# Reading a three-helix minibinder against a GlxA family regulator, swap by swap

The target is a GlxA family transcriptional regulator from *Sinorhizobium*, and the chain used here may be just one domain of it. The binder is a 64-residue minibinder with three helices. Every structure and every binding outcome below is computed; nobody has measured any of it.

Target sequence: MFLKRPGGQTQFSTLLAGQIAQKTPIRAAQDFVPDNLAADLTVAALAKRVGMSERNFSRQFKQEVGMTPADYVESMRLEAGRRLSEDTSIPLKKIAIDIGFSDDVAFRRSFARRFGTSPAAYRRSFGS

Starting design: MSIFELFRLAQTALRAWEKGGNSPVAYNMFRFALRRLRSISPDDRFVQRWVRKQEKKFERKIAR

Structure prediction before any mutation:
Amino acid sequence: MFLKRPGGQTQFSTLLAGQIAQKTPIRAAQDFVPDNLAADLTVAALAKRVGMSERNFSRQFKQEVGMTPADYVESMRLEAGRRLSEDTSIPLKKIAIDIGFSDDVAFRRSFARRFGTSPAAYRRSFGS
Amino acid sequence: MSIFELFRLAQTALRAWEKGGNSPVAYNMFRFALRRLRSISPDDRFVQRWVRKQEKKFERKIAR
Repeated sequence: MFLKRPGGQTQFSTLLAGQIAQKTPIRAAQDFVPDNLAADLTVAALAKRVGMSERNFSRQFKQEVGMTPADYVESMRLEAGRRLSEDTSIPLKKIAIDIGFSDDVAFRRSFARRFGTSPAAYRRSFGS
Repeated sequence: MSIFELFRLAQTALRAWEKGGNSPVAYNMFRFALRRLRSISPDDRFVQRWVRKQEKKFERKIAR
């Protein structure tokens, strides 16, 4: 529910601007993930990228984001996979690799667990 | 807005609400982000569970 306020778009823009201006190591890692889905996004790689130990990185990431780094990476990958399945004709095996899954089987299993249907069935719901 | 932008908005808004004396702006943005996440990813069990956790966390804070 939105409260109606004078300058509602300005309030929204102000919150986003503050978010950008106050970048922490966790926010830097969080921002990196959606634009680099096929990269090495292990806890070790992300922690190294922002100059933190793996232990401190994982702890602070979960505290700030509300989920583990691995869960966050999977969410970003699967959302991208869902959009590509919906919006394009790219073969599903290629989508899996392009968004950073090790293989097609891992992609299909994770997609089904999260969305309740296979990527193929999901795509058919938009194509027919 | 993508789910990653909405995750970030929700977490930023909640933190601002907690630190900024319970700002109505921060509250409104938090509620907006959670409603949007429910709406754009209704079948995403992980996202829906995460949203429910944030709502319960917030409800406990205002009940105090």

In the model, the starting design lays helix 1 and helix 3 on the target. From helix 1, the binder's I3, F4 and F7 form a greasy strip over the target's M76, with P34, M67 and E79 around it. Next to that strip, R8 pairs with the target's D31 and Q11 hydrogen-bonds to Q30. From helix 3, F46 sits against the target's M67, D71 and R114, and W50 covers G66 and M67 while hydrogen-bonding to the backbone there. The loop before helix 3 adds D44, which forms a salt bridge with the target's R114. Helix 2 contributes little beyond M29, which rests on the target's F12.

## The loop by R82, the tip of helix 1 and the D31 pairing

The opening mutant combines A13R, I40K and S41G. A13 has no lasting contact with the target, I40 only grazes its R82, and S41 hydrogen-bonds to that same arginine. What happens when all three change? Predicted binding is far weaker, and the starting design remains the incumbent. The model no longer settles on a placement for the binder. Glycine has no side chain to replace the serine's hydrogen bond, and lysine brings positive charge towards an arginine, but the three swaps can't be separated.

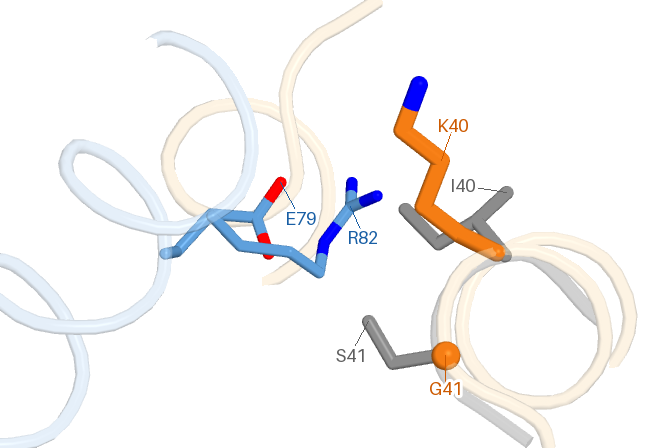
Close-up of I40K and S41G beside the target's E79 and R82, with the old side chains in gray, the new ones in orange and the target in blue. In every panel, a dashed line is a polar contact in that particular model; the discussion ignores those that don't recur across predictions.

The next mutant carries I3L, R35S and D43S. I3 packs against the target's M76 and E79, R35 points away from the target, and D43 lightly brushes R114 and F115. Predicted binding is stronger, so all three swaps join the incumbent. L3 keeps the old contacts and adds S75, while positions 35 and 43 meet the target just as before. The visible change is at position 3, where leucine's different branching may fit better, though the other two swaps could contribute.

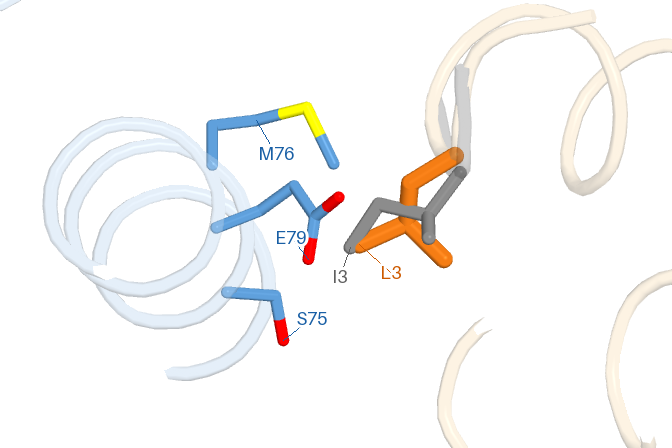
Close-up of I3L with the target's S75, M76 and E79.

R8A, R31E and R45P come together in the next mutant. R8 packs along the target's R27, despite the like charge, and forms a salt bridge with D31. R31 touches nothing, and R45 makes a backbone-to-backbone hydrogen bond with the target's R114. The set is predicted to be harmful, and the incumbent stands. A8 merely grazes R27 and P45 merely grazes R114, although the binder's L9 picks up the target's F12. Alanine has no charge to offer D31, which probably costs something, but the proline may be equally to blame.

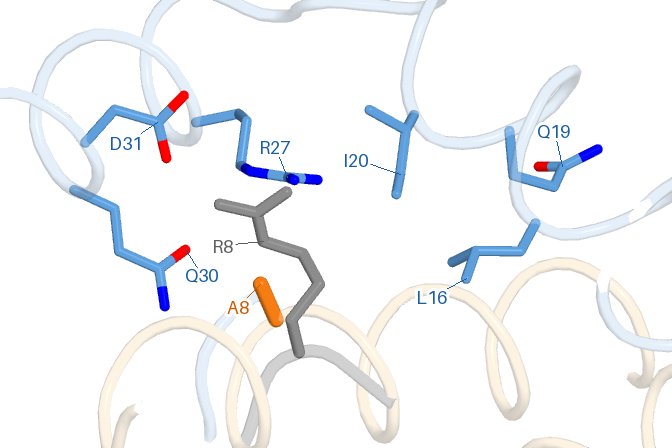
Close-up of R8A with the target's L16, Q19, I20, R27, Q30 and D31.

## The M76 patch and the seat of F46

L3D is a single swap, so it reads cleanly. The incumbent's L3 packs on the target's S75, M76 and E79. With aspartate there, predicted binding is much weaker, the modelled placement becomes unreliable, and the swap is dropped. The likely reason is that a charged acid gives up the greasy contact with M76 and sits near the like-charged E79.

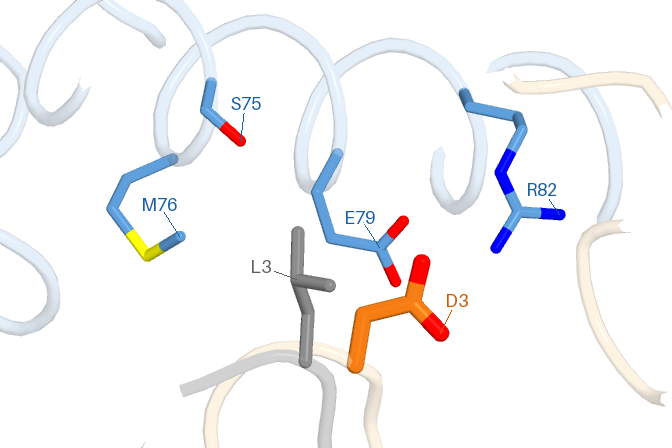
Close-up of L3D with the target's S75, M76, E79 and R82.

The next mutant trims two greasy side chains at once, with L3A and F46V. L3 covers the S75, M76 and E79 patch, and F46 packs on the target's M67, D71 and R114. This pair is predicted to be very harmful, so the incumbent keeps both original residues. No dependable placement comes out of the model. Both new side chains are smaller and can fill less space against the target, but the result doesn't say which loss matters more.

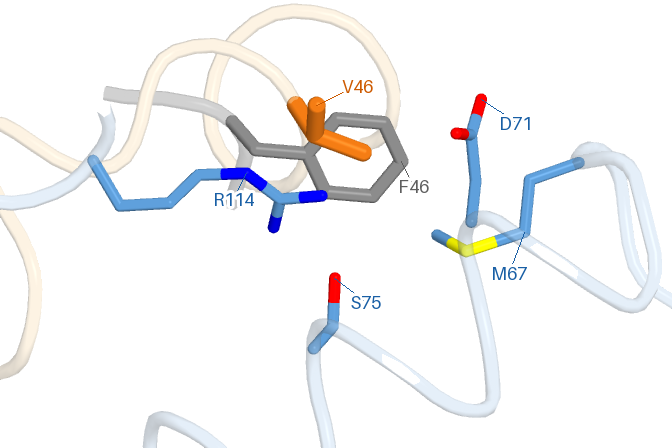
Close-up of F46V with the target's M67, D71, S75 and R114.

## The outward face of helix 2 and the aromatics of helix 1

R31I changes a helix 2 residue that has no steady contact with the target. It is predicted to be harmless, with binding about the same, and the incumbent is left as it is. I31 doesn't reach the target either, which fits a position that faces away from the interface.

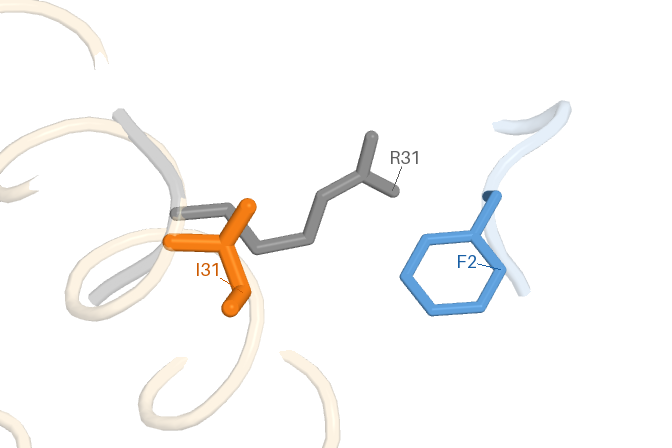
Close-up of R31I with the target's F2.

F7R, R15K and Q54S make up the next mutant. F7 packs on the target's M67 and M76, R15 forms a salt bridge with E64, and Q54 only skims G66. Predicted binding drops sharply, and the incumbent is unchanged. The model finds no settled arrangement for the new side chains. Putting a charged arginine where an aromatic ring meets two methionines is the most drastic of the three changes, though nothing here isolates it.

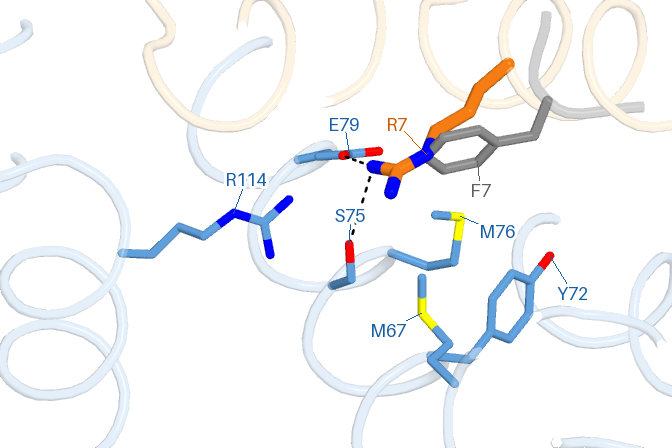
Close-up of F7R with the target's M67, Y72, S75, M76, E79 and R114.

Now take F4L, N28V and R31T together. F4 packs on the target's Q30, D31 and P34, N28 rests on its F12, and R31 is free of contact. The mutant is predicted to be far worse than the incumbent, which therefore stays. The binder's position is no longer well defined. Leucine lacks the flat ring that phenylalanine lays on this patch, which may matter, but N28V could also be responsible.

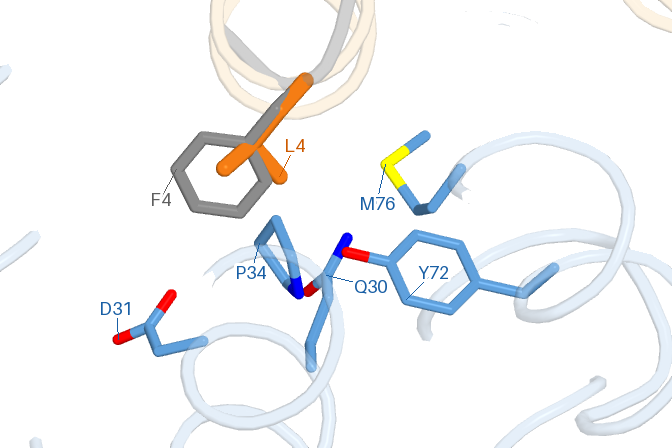
Close-up of F4L with the target's Q30, D31, P34, Y72 and M76.

R36T is another single swap on helix 2, at a residue with no lasting target contact. Predicted binding hardly moves, so the swap looks harmless and the incumbent carries on without it. T36 makes no steady contact either, so there is little at the interface for it to alter.

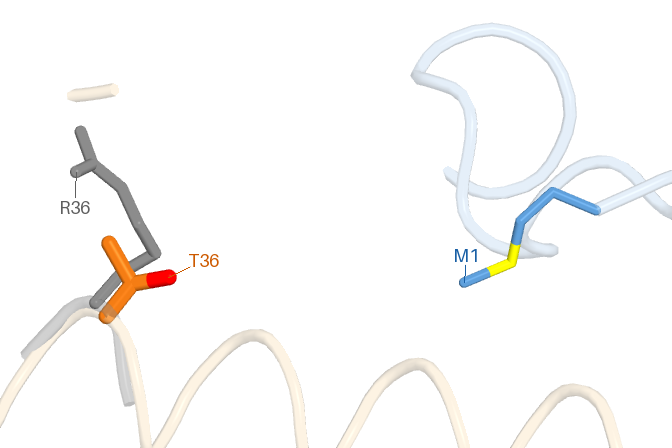
Close-up of R36T with the target's M1.

## The charged contacts at D31 and R114

The next mutant has R8D, S43V and D44F. R8 pairs with the target's D31, S43 just grazes R114 and F115, and D44 packs on those two residues while forming a salt bridge with R114. The combination is predicted to be severely harmful, and the incumbent holds. The model can't place the mutant reliably. R8D sets acid against acid at D31, and D44F removes the charge that pairs with R114, so losing both pairings is a plausible cause.

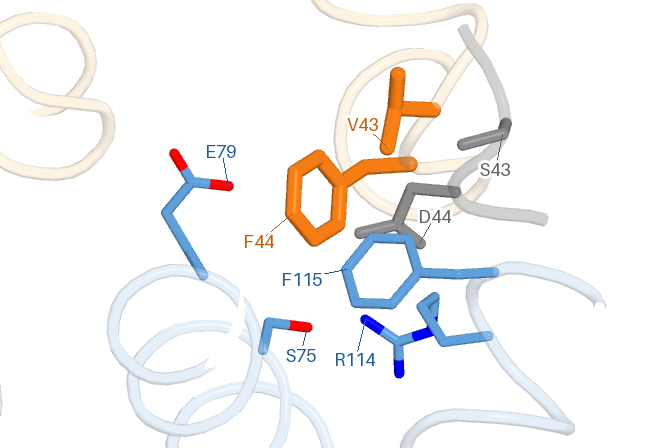
Close-up of D44F and S43V with the target's S75, E79, R114 and F115.

F4H, M29I and D44P follow as a set. F4 covers the target's Q30, D31 and P34, M29 packs on F12 and L15, and D44 holds its salt bridge with R114. Much weaker binding is predicted, and none of the three is kept. Again the modelled placement is not one to trust. Proline can't replace the acid's charge opposite R114, and histidine is more polar than phenylalanine, but the blame can't be divided among the swaps.

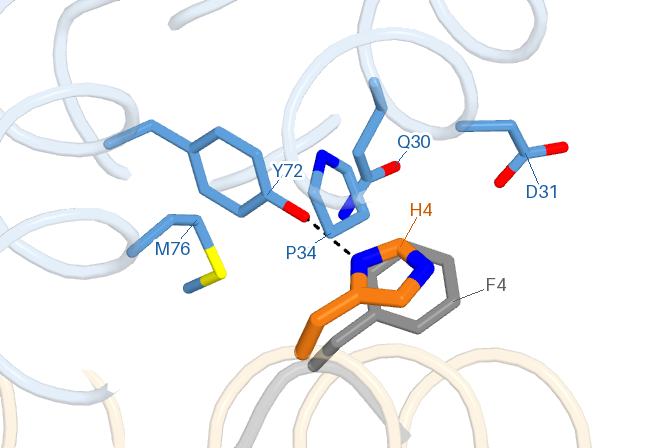
Close-up of F4H with the target's Q30, D31, P34, Y72 and M76.

L3N, N28D and F32D all bring in polar or charged side chains. L3 packs on the target's S75, M76 and E79, while N28 and F32 both lean on its F12. The mutant is predicted to bind far more weakly, and the incumbent is retained. There is no reliable view of the new contacts. Greasy surfaces such as M76 and F12 offer little to these side chains, which probably explains part of the loss.

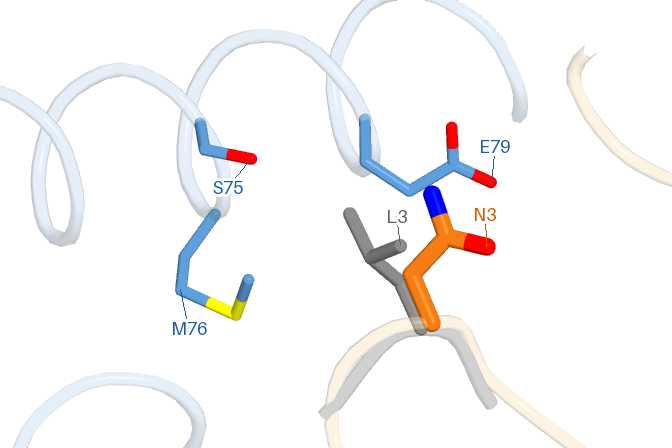
Close-up of L3N with the target's S75, M76 and E79.

## Position 3 again, and the strip beside R82 and R83

L3M, I40M and R45L are subtler. L3 sits on the target's S75, M76 and E79, I40 brushes R82 and R83, and R45 makes its backbone hydrogen bond with R114. Is one greasy side chain as good as another? As a set, no: predicted binding is weaker, and the incumbent stays. M3 keeps M76 and E79 but loses S75, M40 grazes E79 and R82, L45 retains the backbone bond, and F4 gains contact with M76. These small shifts don't clearly explain the drop.

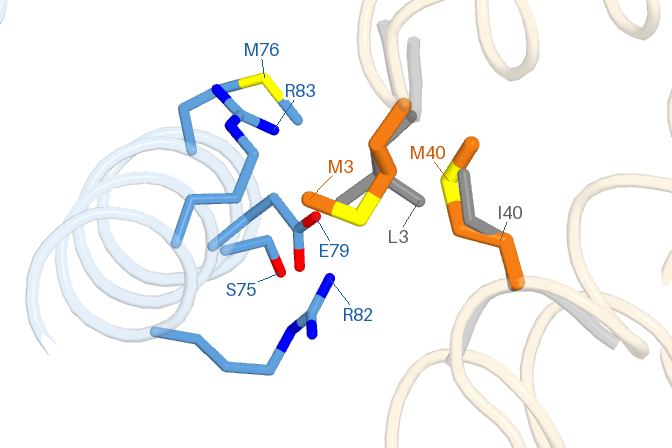
Close-up of L3M and I40M with the target's S75, M76, E79, R82 and R83.

L3F and R45F put two aromatics in place of L3, on the S75, M76 and E79 patch, and R45, with its backbone bond to the target's R114. Binding is predicted to be weaker, though not drastically so, and the incumbent survives. The model gives no dependable placement for either ring. Phenylalanine is bulkier than leucine and may crowd the patch, but R45F could be the problem instead.

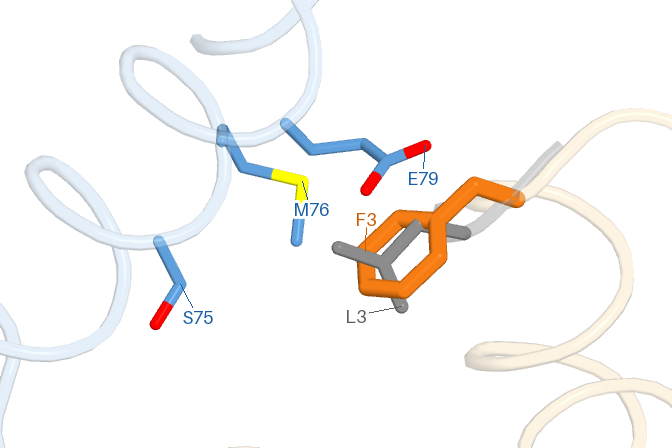
Close-up of L3F with the target's S75, M76 and E79.

I40Q tests position 40 alone. I40 does no more than graze the target's R82 and R83. Predicted binding is stronger, and Q40 enters the incumbent. The glutamine makes no steady contact of its own, while the side chain of R45 gains a hydrogen bond to the backbone of the target's R113. A neutral polar residue probably suits this charged, exposed edge better than a greasy one.

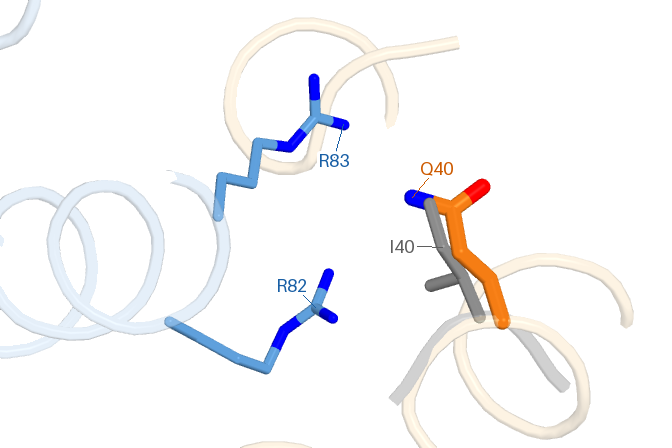
Close-up of I40Q with the target's R82 and R83.

## The F12 side, the Y72 and S75 pocket, and the G66 end

M29Q and K56R arrive together. M29 packs on the target's F12, and K56 has no steady contact. The pair is predicted to be helpful, and both swaps are carried forward. That is not obvious from the contacts: Q29 leaves F12, R56 touches nothing, and R15 loses its salt bridge with the target's E64. The interface doesn't explain the gain.

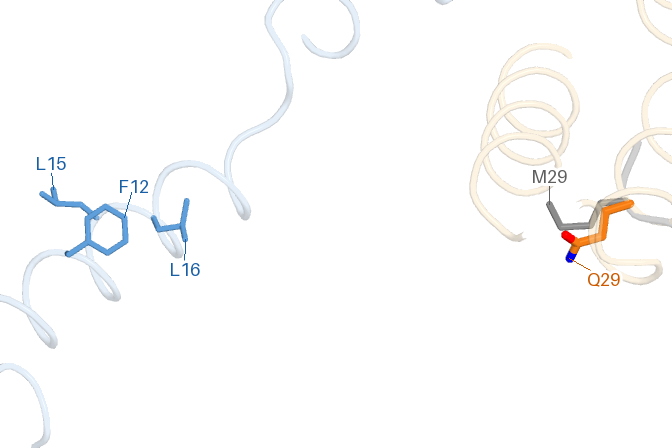
Close-up of M29Q with the target's F12, L15 and L16.

F7Y, R8K and S43M change three contact positions. F7 packs on the target's M67 and M76. R8 pairs with D31, hydrogen-bonds to Q30 and lies against the like-charged R27. S43 barely meets R114 and F115. Predicted binding is stronger, and all three swaps are adopted. Y7 keeps both methionines, adds Y72 and hydrogen-bonds to S75; K8 keeps the D31 salt bridge and sheds the R27 contact; M43 packs on Y122. F46 also gains S75, as L3 loses it. The tyrosine's hydroxyl, which phenylalanine lacks, probably helps, but no single swap can take the credit.

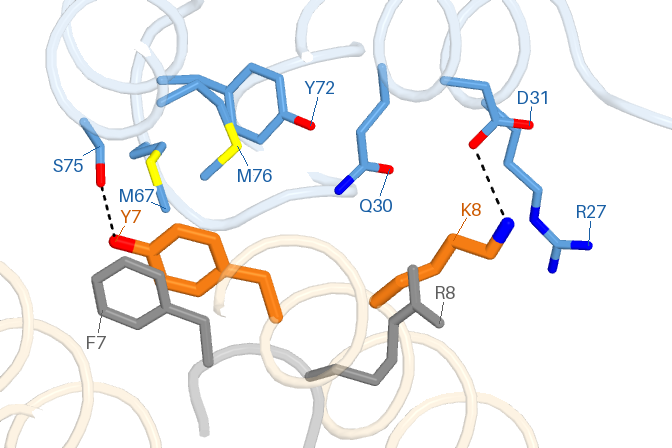
Close-up of F7Y and R8K with the target's R27, Q30, D31, M67, Y72, S75 and M76.

V25E, F46Q and Q54W go in next. V25 has no steady contact, F46 packs on the target's M67, D71, S75 and R114, and Q54 skims G66. The mutant is predicted to be far worse, and the incumbent stays put. Q46 hydrogen-bonds to R114 but gives up M67, D71 and S75. W54 packs on G66, yet W50 loses its hydrogen bond to the backbone there, and Y7 loses Y72 and S75. A polar side chain probably can't replace the greasy cover of F46, though Q54W may add to the damage.

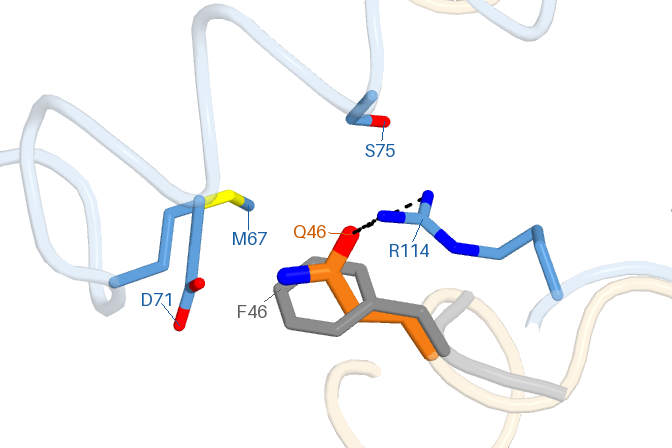
Close-up of F46Q with the target's M67, D71, S75 and R114.

## The whole interface, and what this target wants

The incumbent at this point is the best design overall, with predicted binding far stronger than the starting design's. It combines I3L, F7Y, R8K, M29Q, R35S, I40Q, D43M (by way of serine) and K56R.

Best design: MSLFELYKLAQTALRAWEKGGNSPVAYNQFRFALSRLRSQSPMDRFVQRWVRKQERKFERKIAR

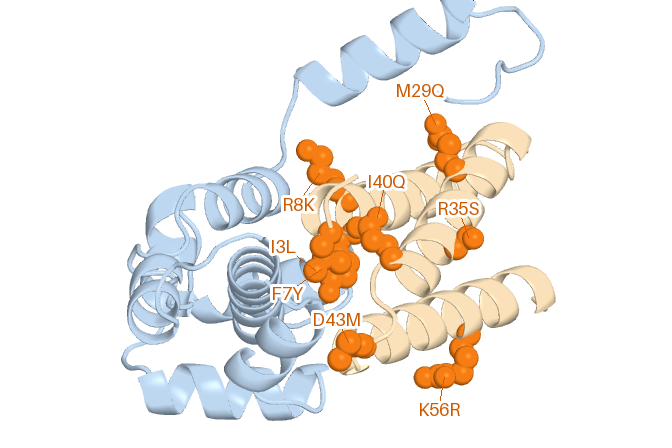
The whole final complex, with the target in pale blue, the binder in pale orange and the side chains that differ from the start as orange spheres.

The predictions favor a greasy, well-filled center. At position 3 they favor leucine against the target's M76 and E79; aspartate alone is very harmful there, and the sets with alanine, asparagine, methionine or phenylalanine all lose. Position 4 seems to want phenylalanine over Q30, D31 and P34, since the sets with leucine and histidine both fail. Position 7 suits an aromatic, with tyrosine able to reach S75 as well. Phenylalanine at 46 looks important, as valine and glutamine both appear in badly losing sets. W50 is never swapped, but it covers M67 and bonds to the backbone at V65 and G66 throughout the modelled best design.

Around that center, charge should be matched. A positive residue at 8 faces D31, and an acid at 44 faces R114; the sets that remove either one lose. R45 is best left alone on present evidence, although its swaps never come singly. At 43, methionine reaches Y122 in a winning set. At 40, the predictions favor neutral, polar glutamine over isoleucine, and the sets with lysine or methionine lose.

Positions 31 and 36 face away, and single swaps there change almost nothing, so they offer freedom for other needs. What to avoid is charge on the M76 patch, shrunken side chains in the center, and like charges set against D31 or R114.